Designing a minibinder against NAD(+) diphosphatase

The starting design is a helical minibinder of 85 residues that rests mainly its third and fourth helices against the target, an NAD(+) diphosphatase from Alphaproteobacteria.

Target sequence: MNHLPPLAFCLSPLDRADEIRRDAVALKALEKHTSAQAVLFLRGDPALDGNALLRWPYSKTVNMTQAADPILLGLENGAPLYAVDLLPDAETPGLPEFTDTRSAGMRVSVEESGILAQARSLIEWRRKHRFCSNCGAETQQTEAGRKRTCPDCETEHFPRIDPVAIMLVVKDDWCLLGRQESWPERMWSALAGFIEPGETIADACAREIREEAGIQCDPSTAEIVCDQPWPFPSSLMIGLIIEAVTVGITIDEYEMEAVRWFSRDEVQEMLSGTHNEVDLPPKIAIARRLLEVWAARG

Starting design: MSERELMSHVFDIVRRLAGNERIDLDEFLDRMRRALDDLGIDYDDDQLRRIFRDMDLLFEDNGRVSFNQMAIYLWFFVFGPDPYR

Backbone model:
């Protein structure tokens, strides 16, 4: 507990360069920076150099004919770092190998995984938001990739951040876990759901738990334990522990195969891999972190 | 074959084996080579070794992984929450 590693996709060290994003002269000057670098992607998957994101000099990428417009991620030691995403049919000689983003996030350092999360989310957002939702015209990349602007109606479009509450419901030395039918055999996890318009985080927790498990919770006991960017495509997972008021389970069978109470001793067995019935998600998953934190309190 | 395509084949093999007994790299390679060869699927031993190492790291990091843990890992990377699926 006292020395739990950071979750993947967090802790990017970049200066996001907010002060210059609206300054076309400053952005143009950054493009000329002699120490400018690029991290390469193919269909949103990164190239790696050992356990880090591969960096090329940015000037090496400007002559590539099969790359989308670069995205300014931020400043690294005062020099700009760009994400350069290759078009799907790029076959330029000398290209590196590209690694699936989920695998990359676990292979690189936490700080590099935070940079990866930013880049992946922006690349996927850009790919899905080519046309203005207000008037249908094709949008233009502005602020070096942090915004898209419609040239016809001037509507501004911003990257999505979709908040998800994921909660470990607890009562005394027991916690609530669930599983869906489509999940691998023996896999259980904490309950989760998107936060809906008009809800606080605590409101969403109470609603999701009531809907999926028929459990009433006390929203005033909601404790935010940790959060995690999840760039598939742009969720923000918000991890909570919340106390149940009732303990009787009524499953929403449309969404859940099973929901059960497990003791803290059982959770210790799950975390050590010795539980007879339950396997947990891998260490990258925030639900495992919630269990680690709660189990250590007993 | 791409690593993602190989992971999908390994997933199909592993989920049929089922079980919570931990196995080491040598047993994993032995079983995967036999199953992939029987299916006529080309593979690189280094890819299989890397897949096992990633699985081990994400679970117990002690050189041993169960078939259930492998299925969970592979599901997460092949079918897991990818909002574009």
């Amino acid at each position: 507990m006292n020395h739990l590693p950071p979750l993947a996709f967090c802790l990017s060290p970049l200066d996001r360069a907010d002060e210059i994003r609206r300054d076309a002269v400053a952005l143009k000057a950054l493009e000329k920076h002699t120490s400018a670098q690029a991290v390469l992607f193919l269909r949103g998957d990164p190239a790696l150099d050992g356990n880090a994101l591969l960096r090329w000099p940015y000037s090496k990428t400007v002559n590539m004919t099969q790359a989308a417009d670069p995205i300014l991620l931020g400043l690294e030691n005062g020099a700009p770092l760009y994400a350069v995403d290759l078009l799907p049919d790029a076959e330029t000689p000398g290209l590196p190998e590209f690694t699936d983003t989920r695998s990359a996030g676990m292979r690189v350092s936490v700080e590099e995984s935070g940079i990866l999360a930013q880049a992946r989310s922006l690349i996927e957002w850009r790919r899905k938001h080519r046309f203005c939702s207000n008037c249908g015209a094709e949008t233009q990349q502005t602020e070096a990739g942090r915004k898209r602007t419609c040239p016809d109606c001037e509507t501004e479009h911003f990257p999505r951040i979709d908040p998800v509450a994921i909660m470990l419901v607890v009562k005394d030395d027991w916690c609530l876990l669930g599983r869906q039918e489509s999940w691998p055999e023996r896999m259980w996890s904490a309950l989760a759901g998107f936060i809906e318009p008009g809800e606080t985080i605590a409101d969403a927790c109470a609603r999701e738990i009531r809907e999926e498990a028929g459990i009433q919770c006390d929203p005033s006991t909601a404790e935010i334990v940790c959060d995690q960017p999840w760039p598939f495509p742009s969720s923000l997972m918000i991890g909570l522990i919340i106390e149940a008021v009732t303990v009787g389970i009524t499953i929403d069978e449309y969404e859940m195969e099973a929901v059960r109470w497990f003791s803290r001793d059982e959770v210790q067995e799950m975390l050590s891999g010795t539980h007879n019935e339950v396997d947990l998600p891998p260490k990258i998953a925030i639900a495992r972190r919630l269990l680690e934190v709660w189990a250590a309190r007993g | 074959m791409s690593e993602r395509e190989l992971m999908s084949h390994v997933f199909d093999i592993v989920r049929r084996l089922a079980g919570n007994e931990r196995i080491d790299l040598d047993e994993f390679l032995d079983r995967m080579r036999r199953a992939l060869d029987d299916l006529g699927i080309d593979y690189d031993d280094d890819q299989l070794r890397r897949i096992f190492r990633d699985m081990d790291l994400l679970f117990e990091d002690n050189g041993r992984v169960s078939f259930n843990q492998m299925a969970i890992y592979l599901w997460f990377f092949v079918f897991g929450p990818d909002p574009y699926r």

The binder's Ile72 and Trp75 lie against the target's Pro184 and Met187, while its Leu58, Phe59 and Phe76 gather around target Pro282. Salt bridges join binder Glu3 and Asp54 to target Arg107, and binder Arg4 to target Asp100. Every mutation is in the binder, and every residue numbered above 85 is the target's. All structures and binding changes here are computed predictions, not measurements. Each design is made from, and compared with, the incumbent, the best design so far.

1. Gain, loss or no change from F59Y, at a loop phenylalanine that rests on Pro282 and hydrogen-bonds through its backbone to Lys283? A predicted gain, and this design becomes the incumbent. Tyr59 keeps both contacts, reaches Pro281 and hydrogen-bonds to the backbone of Leu280. The added hydroxyl probably anchors the ring against this target loop.

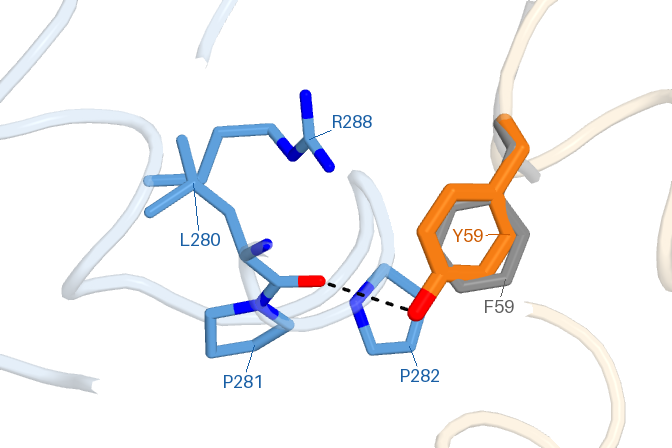
F59Y beside target Leu280, Pro281 and Pro282, with the old side chain gray, the new one orange and target residues blue. Dashes in these pictures mark polar contacts in a single prediction; the description keeps to bonds found in a majority of the models.

2. Is the combination of R4A, M7S, N20M and L57F deleterious to binding? Arg4 pairs with Asp100, while Met7 only grazes Ser103, Asn20 the area around Arg186, and Leu57 Lys283. Yes, it is predicted to be deleterious, and the incumbent stays. Met20 settles against Arg186, Asn276 and Glu277, but the Asp100 salt bridge and Tyr59's bond to Leu280 disappear, which may outweigh the new packing.

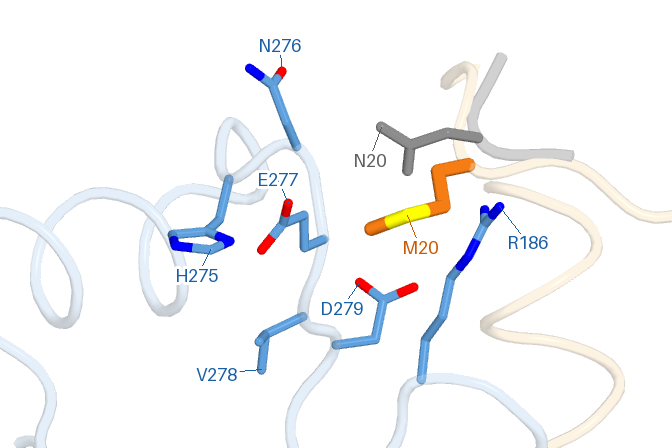
N20M with target Arg186, Asn276 and Glu277.

3. Would M7Y with F77I be a step backward, given that Met7 in helix 1 brushes Ser103 and Phe77 in helix 4 lies on Arg102 and Met106? No, the prediction is more like standing still, and neither is kept. Tyr7 hydrogen-bonds to Arg107, while the smaller Ile77 holds only Met106. The effects may cancel, or both may be small.

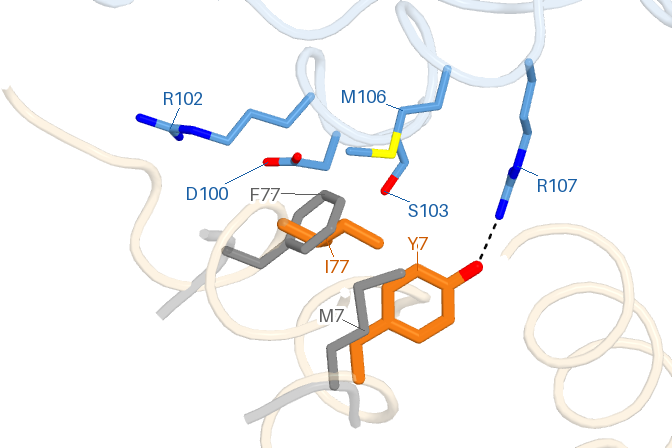
F77I and M7Y with target Arg102, Ser103, Met106 and Arg107.

4. Should we expect L57E, F77M, P83N and R85V to boost binding? Leu57 skims Lys283 and Phe77 covers Arg102 and Met106; in the binder's tail, Pro83 has no lasting contact and Arg85 leans on Phe194. Yes, a boost is predicted, and all four carry forward. Met77 adds Ile284 to the old contacts, Asn83 meets Phe194, Val85 meets Ala192, and binder Asp82 pairs with Arg102. A flexible methionine and a rearranged tail may fit this largely nonpolar surface better, though no single mutation can be credited.

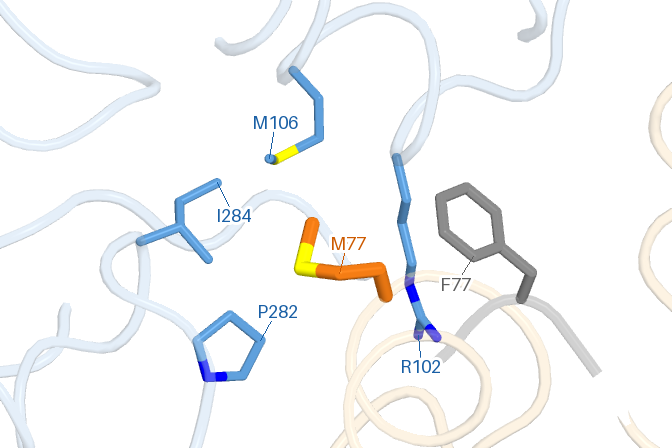
F77M with target Arg102, Met106 and Ile284, the old binder laid onto the new pose.

5. Gain, loss or no change from R50Q, which removes a helix 3 arginine from beside the similarly charged Arg107? No predicted change, so Arg50 remains. Gln50 makes only glancing contact with Arg107. Any repulsion was perhaps already offset by the binder's Glu3 and Asp54.

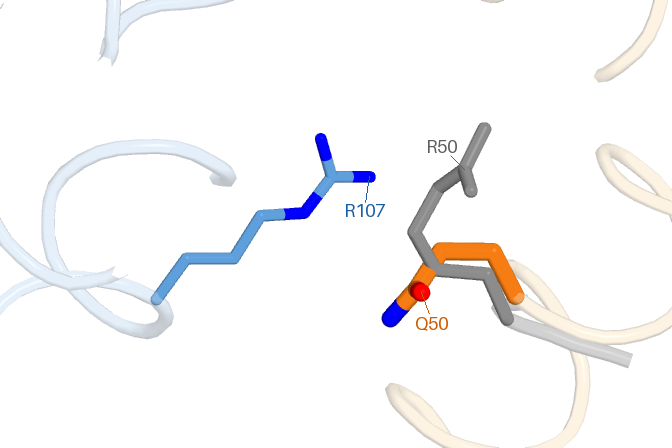
R50Q beside target Arg107.

6. Is Q69E with P81D deleterious, where Gln69 scarcely reaches Asp279 and the backbone of Pro81 hydrogen-bonds to Arg102? No, the pair is predicted to be advantageous, and both join the incumbent. Asp81 takes over the Arg102 salt bridge from Asp82, and Val85 gains packing against Trp183 and Ser189. Since Glu69 sits near the like charge of Asp279, the tail seems the likelier source of the gain, but neither mutation is tested alone.

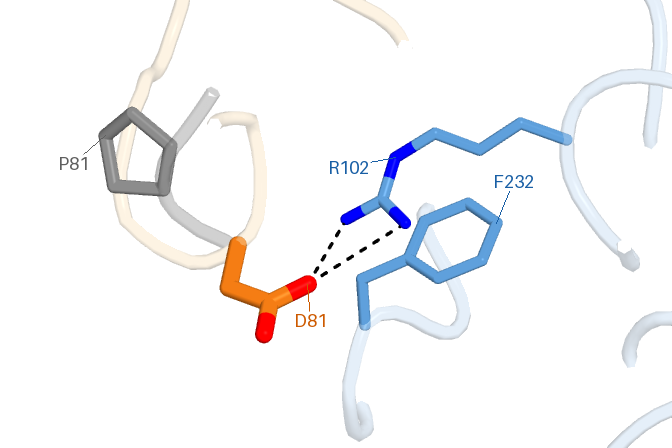
P81D with target Arg102 and Phe232.

7. Would R22K, L58N, Y84G and V85R set this binder back? Arg22 hydrogen-bonds to Gly273, and Leu58 lies against Met106, Pro282 and Lys283. Tyr84 covers Val164, Phe194 and Met237, while Val85 nestles among Trp183, Met187, Ser189 and Pro281. No, predicted binding roughly stands still, and none is kept. Lys22 and Gly84 make little contact, but Asn58 keeps the backbone pairing with Lys283 and adds hydrogen bonds to the backbone there and at Ile284. Arg85 bonds to Ser189 and Ala190. These polar contacts may make up for the missing ring.

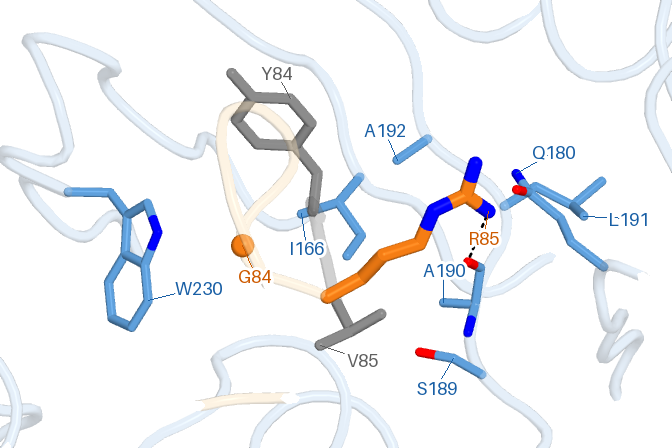
V85R and Y84G with target Ser189, Ala190, Ala192 and Trp230.

8. Should we expect a boost from R4L, R50H, M77E and V85L? Arg4 pairs with Asp100, Arg50 rests on Arg107, Met77 covers Arg102 and Met106, and Val85 shares a backbone hydrogen bond with Ile286. No, expect a steep decline; the incumbent stays. Leu4 loses the salt bridge, and Glu77, although bonded to Ser103, brings negative charge near Asp100. Leu85 shifts its backbone bond to Ala287. Both charge mismatch and a displaced tail could contribute.

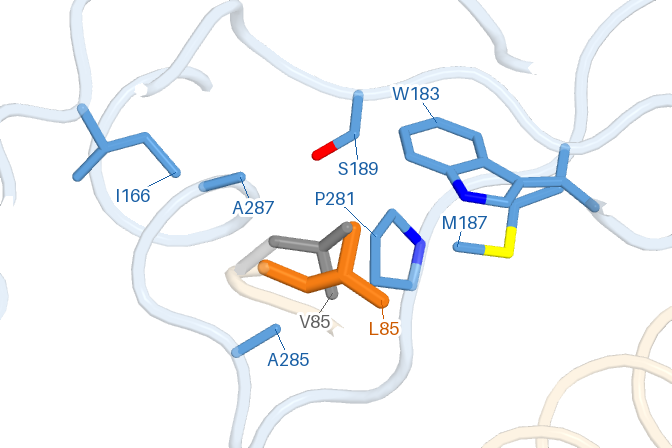
V85L with target Trp183, Met187, Pro281 and Ala287.

9. Gain, loss or no change from R4P, N20T, I72V and F76L? Arg4 holds Asp100 and Asn20 grazes Arg186; in helix 4, Ile72 spans Pro184, Met187 and Asp279, and Phe76 spans Trp230, Pro282 and Ile284. A large predicted loss, and the design is dropped. Val72 retains only Met187, Leu76 loses Ile284, and Pro4 has no stable contact. Smaller side chains probably loosen the hydrophobic center, and proline may also disturb helix 1.

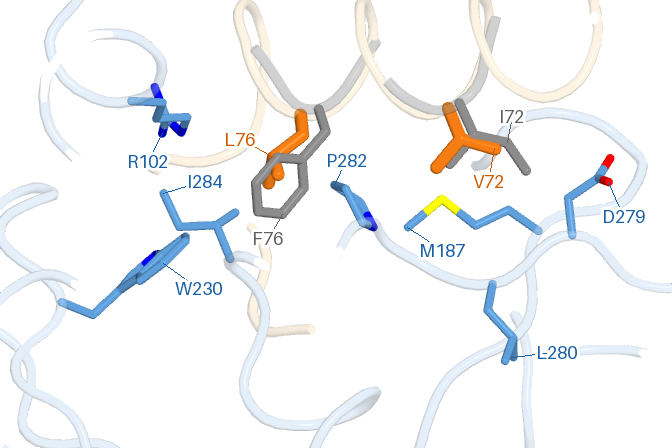
I72V and F76L with target Met187, Trp230, Pro282 and Ile284.

10. Is E69D with V85L deleterious, when Glu69 lies near Asp279 and Val85 sits among Trp183, Met187, Ser189 and Pro281? Yes, severely so in the prediction, and neither is kept. Asp69 still faces a like charge. Leu85 packs only against Pro281 and again moves its backbone bond to Ala287, while binder Leu58 loses its backbone bond to Lys283. Leucine may be the wrong shape here, although it is never tested alone; size cannot be the whole story, since design 7 tolerates arginine.

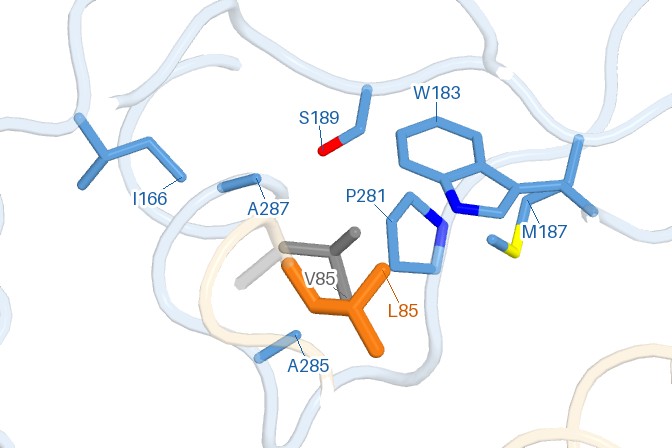
V85L amid target Trp183, Ser189, Pro281 and Ala287.

11. Would Y84F be a step backward, given that Tyr84 hydrogen-bonds to Ser235 and covers Val164, Phe194 and Met237? No, modelled binding stays about level, and Tyr84 remains. Phe84 keeps only the Phe194 contact, suggesting that the hydroxyl and the wider packing add little. That agrees with the tolerance of glycine in design 7.

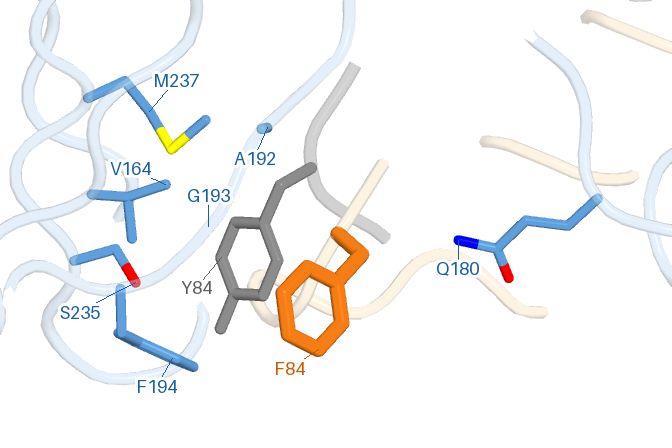
Y84F with target Val164, Phe194, Ser235 and Met237.

12. Should we expect Y59E, W75N, G80I and Y84L to boost binding? Tyr59 lies along Leu280 to Lys283, Trp75 covers Trp183, Pro184 and Met187, Gly80 brushes Arg102, and Tyr84 occupies the patch around Phe194. No, expect a sharp decline, leaving the incumbent in place. The binder cannot be placed reliably, so no new contacts can explain the result. Trading the rings at 59 and 75 for polar groups plausibly removes two anchors.

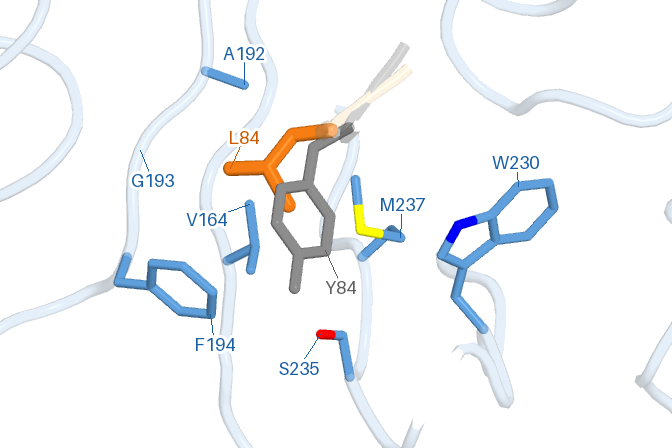
Y84L with target Val164, Phe194 and Met237.

13. Gain, loss or no change from M7F, Y59F, M77Y and D81Y? Met7 skims Asp100 and Ser103, Tyr59 bonds to Leu280, Met77 rests on Arg102 and Met106, and Asp81 pairs with Arg102. A predicted loss, so none carries forward. Tyr81 packs broadly, including against target Phe9, Trp230 and Phe232, but gives up the salt bridge. Phe59 lacks the Leu280 bond, and Tyr77 moves to Asp100 and Ser103. Design 1 makes the missing hydroxyl at 59 a likely contributor.

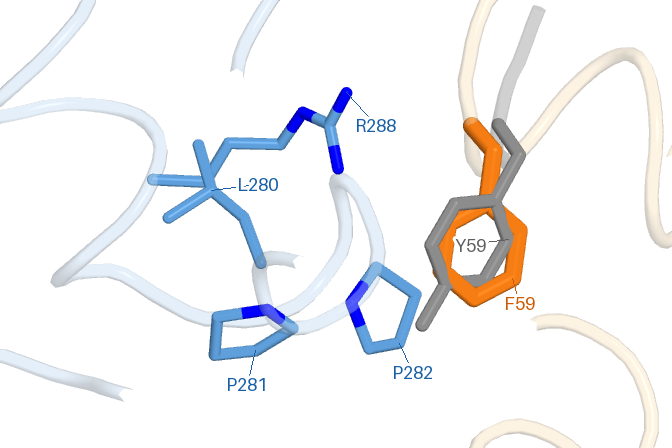
Y59F with target Leu280, Pro282 and Arg288.

14. Is N20D with R50Q deleterious, where Asn20 lightly touches Arg186 and Arg50 leans on Arg107? No, it is predicted to be neutral, and the incumbent stays. Asp20 forms a salt bridge with Arg186, and Gln50 still lies against Arg107. The new ion pair brings no evident benefit, perhaps because water competes for it at the edge of the interface.

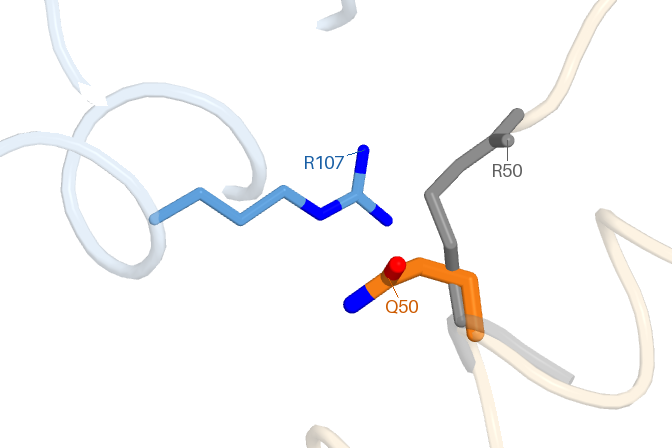
R50Q next to target Arg107.

Design 6 is the best overall, carrying L57E, F59Y, Q69E, F77M, P81D, P83N and R85V. It is predicted to bind far better than the start, with a confidently modelled interface.

Final design: MSERELMSHVFDIVRRLAGNERIDLDEFLDRMRRALDDLGIDYDDDQLRRIFRDMDELYEDNGRVSFNEMAIYLWFMVFGDDNYV

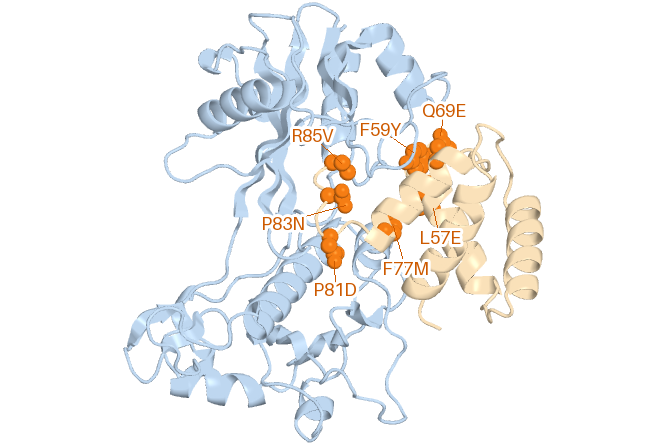
The whole final complex, with the target pale blue, the binder pale orange and side chains that differ from the start as orange spheres.

The predictions favor a binder that grips the target loop from Leu280 to Ile286. Tyrosine at binder position 59 has the clearest support, as the only improvement tested alone. Beside it, position 58 pairs its backbone with Lys283. Helix 4 appears to need bulky hydrophobic side chains: Ile72 and Trp75 against Pro184 and Met187, Phe76 against Trp230 and Pro282, and a nonpolar residue such as Met77 against Met106. The favored design also matches charges, with Arg4 facing Asp100 and Asp81 facing Arg102, and ends in a compact Val85. Positions 50 and 84 look tolerant, and an extra salt bridge at 20 seems to offer little.

The predictions disfavor replacing Arg4, shrinking 72 and 76, exchanging the rings at 59 and 75 for polar side chains, placing an acid at 77, and putting leucine at 85. Each of these cautions comes from mutations made together, so the share due to any one remains uncertain.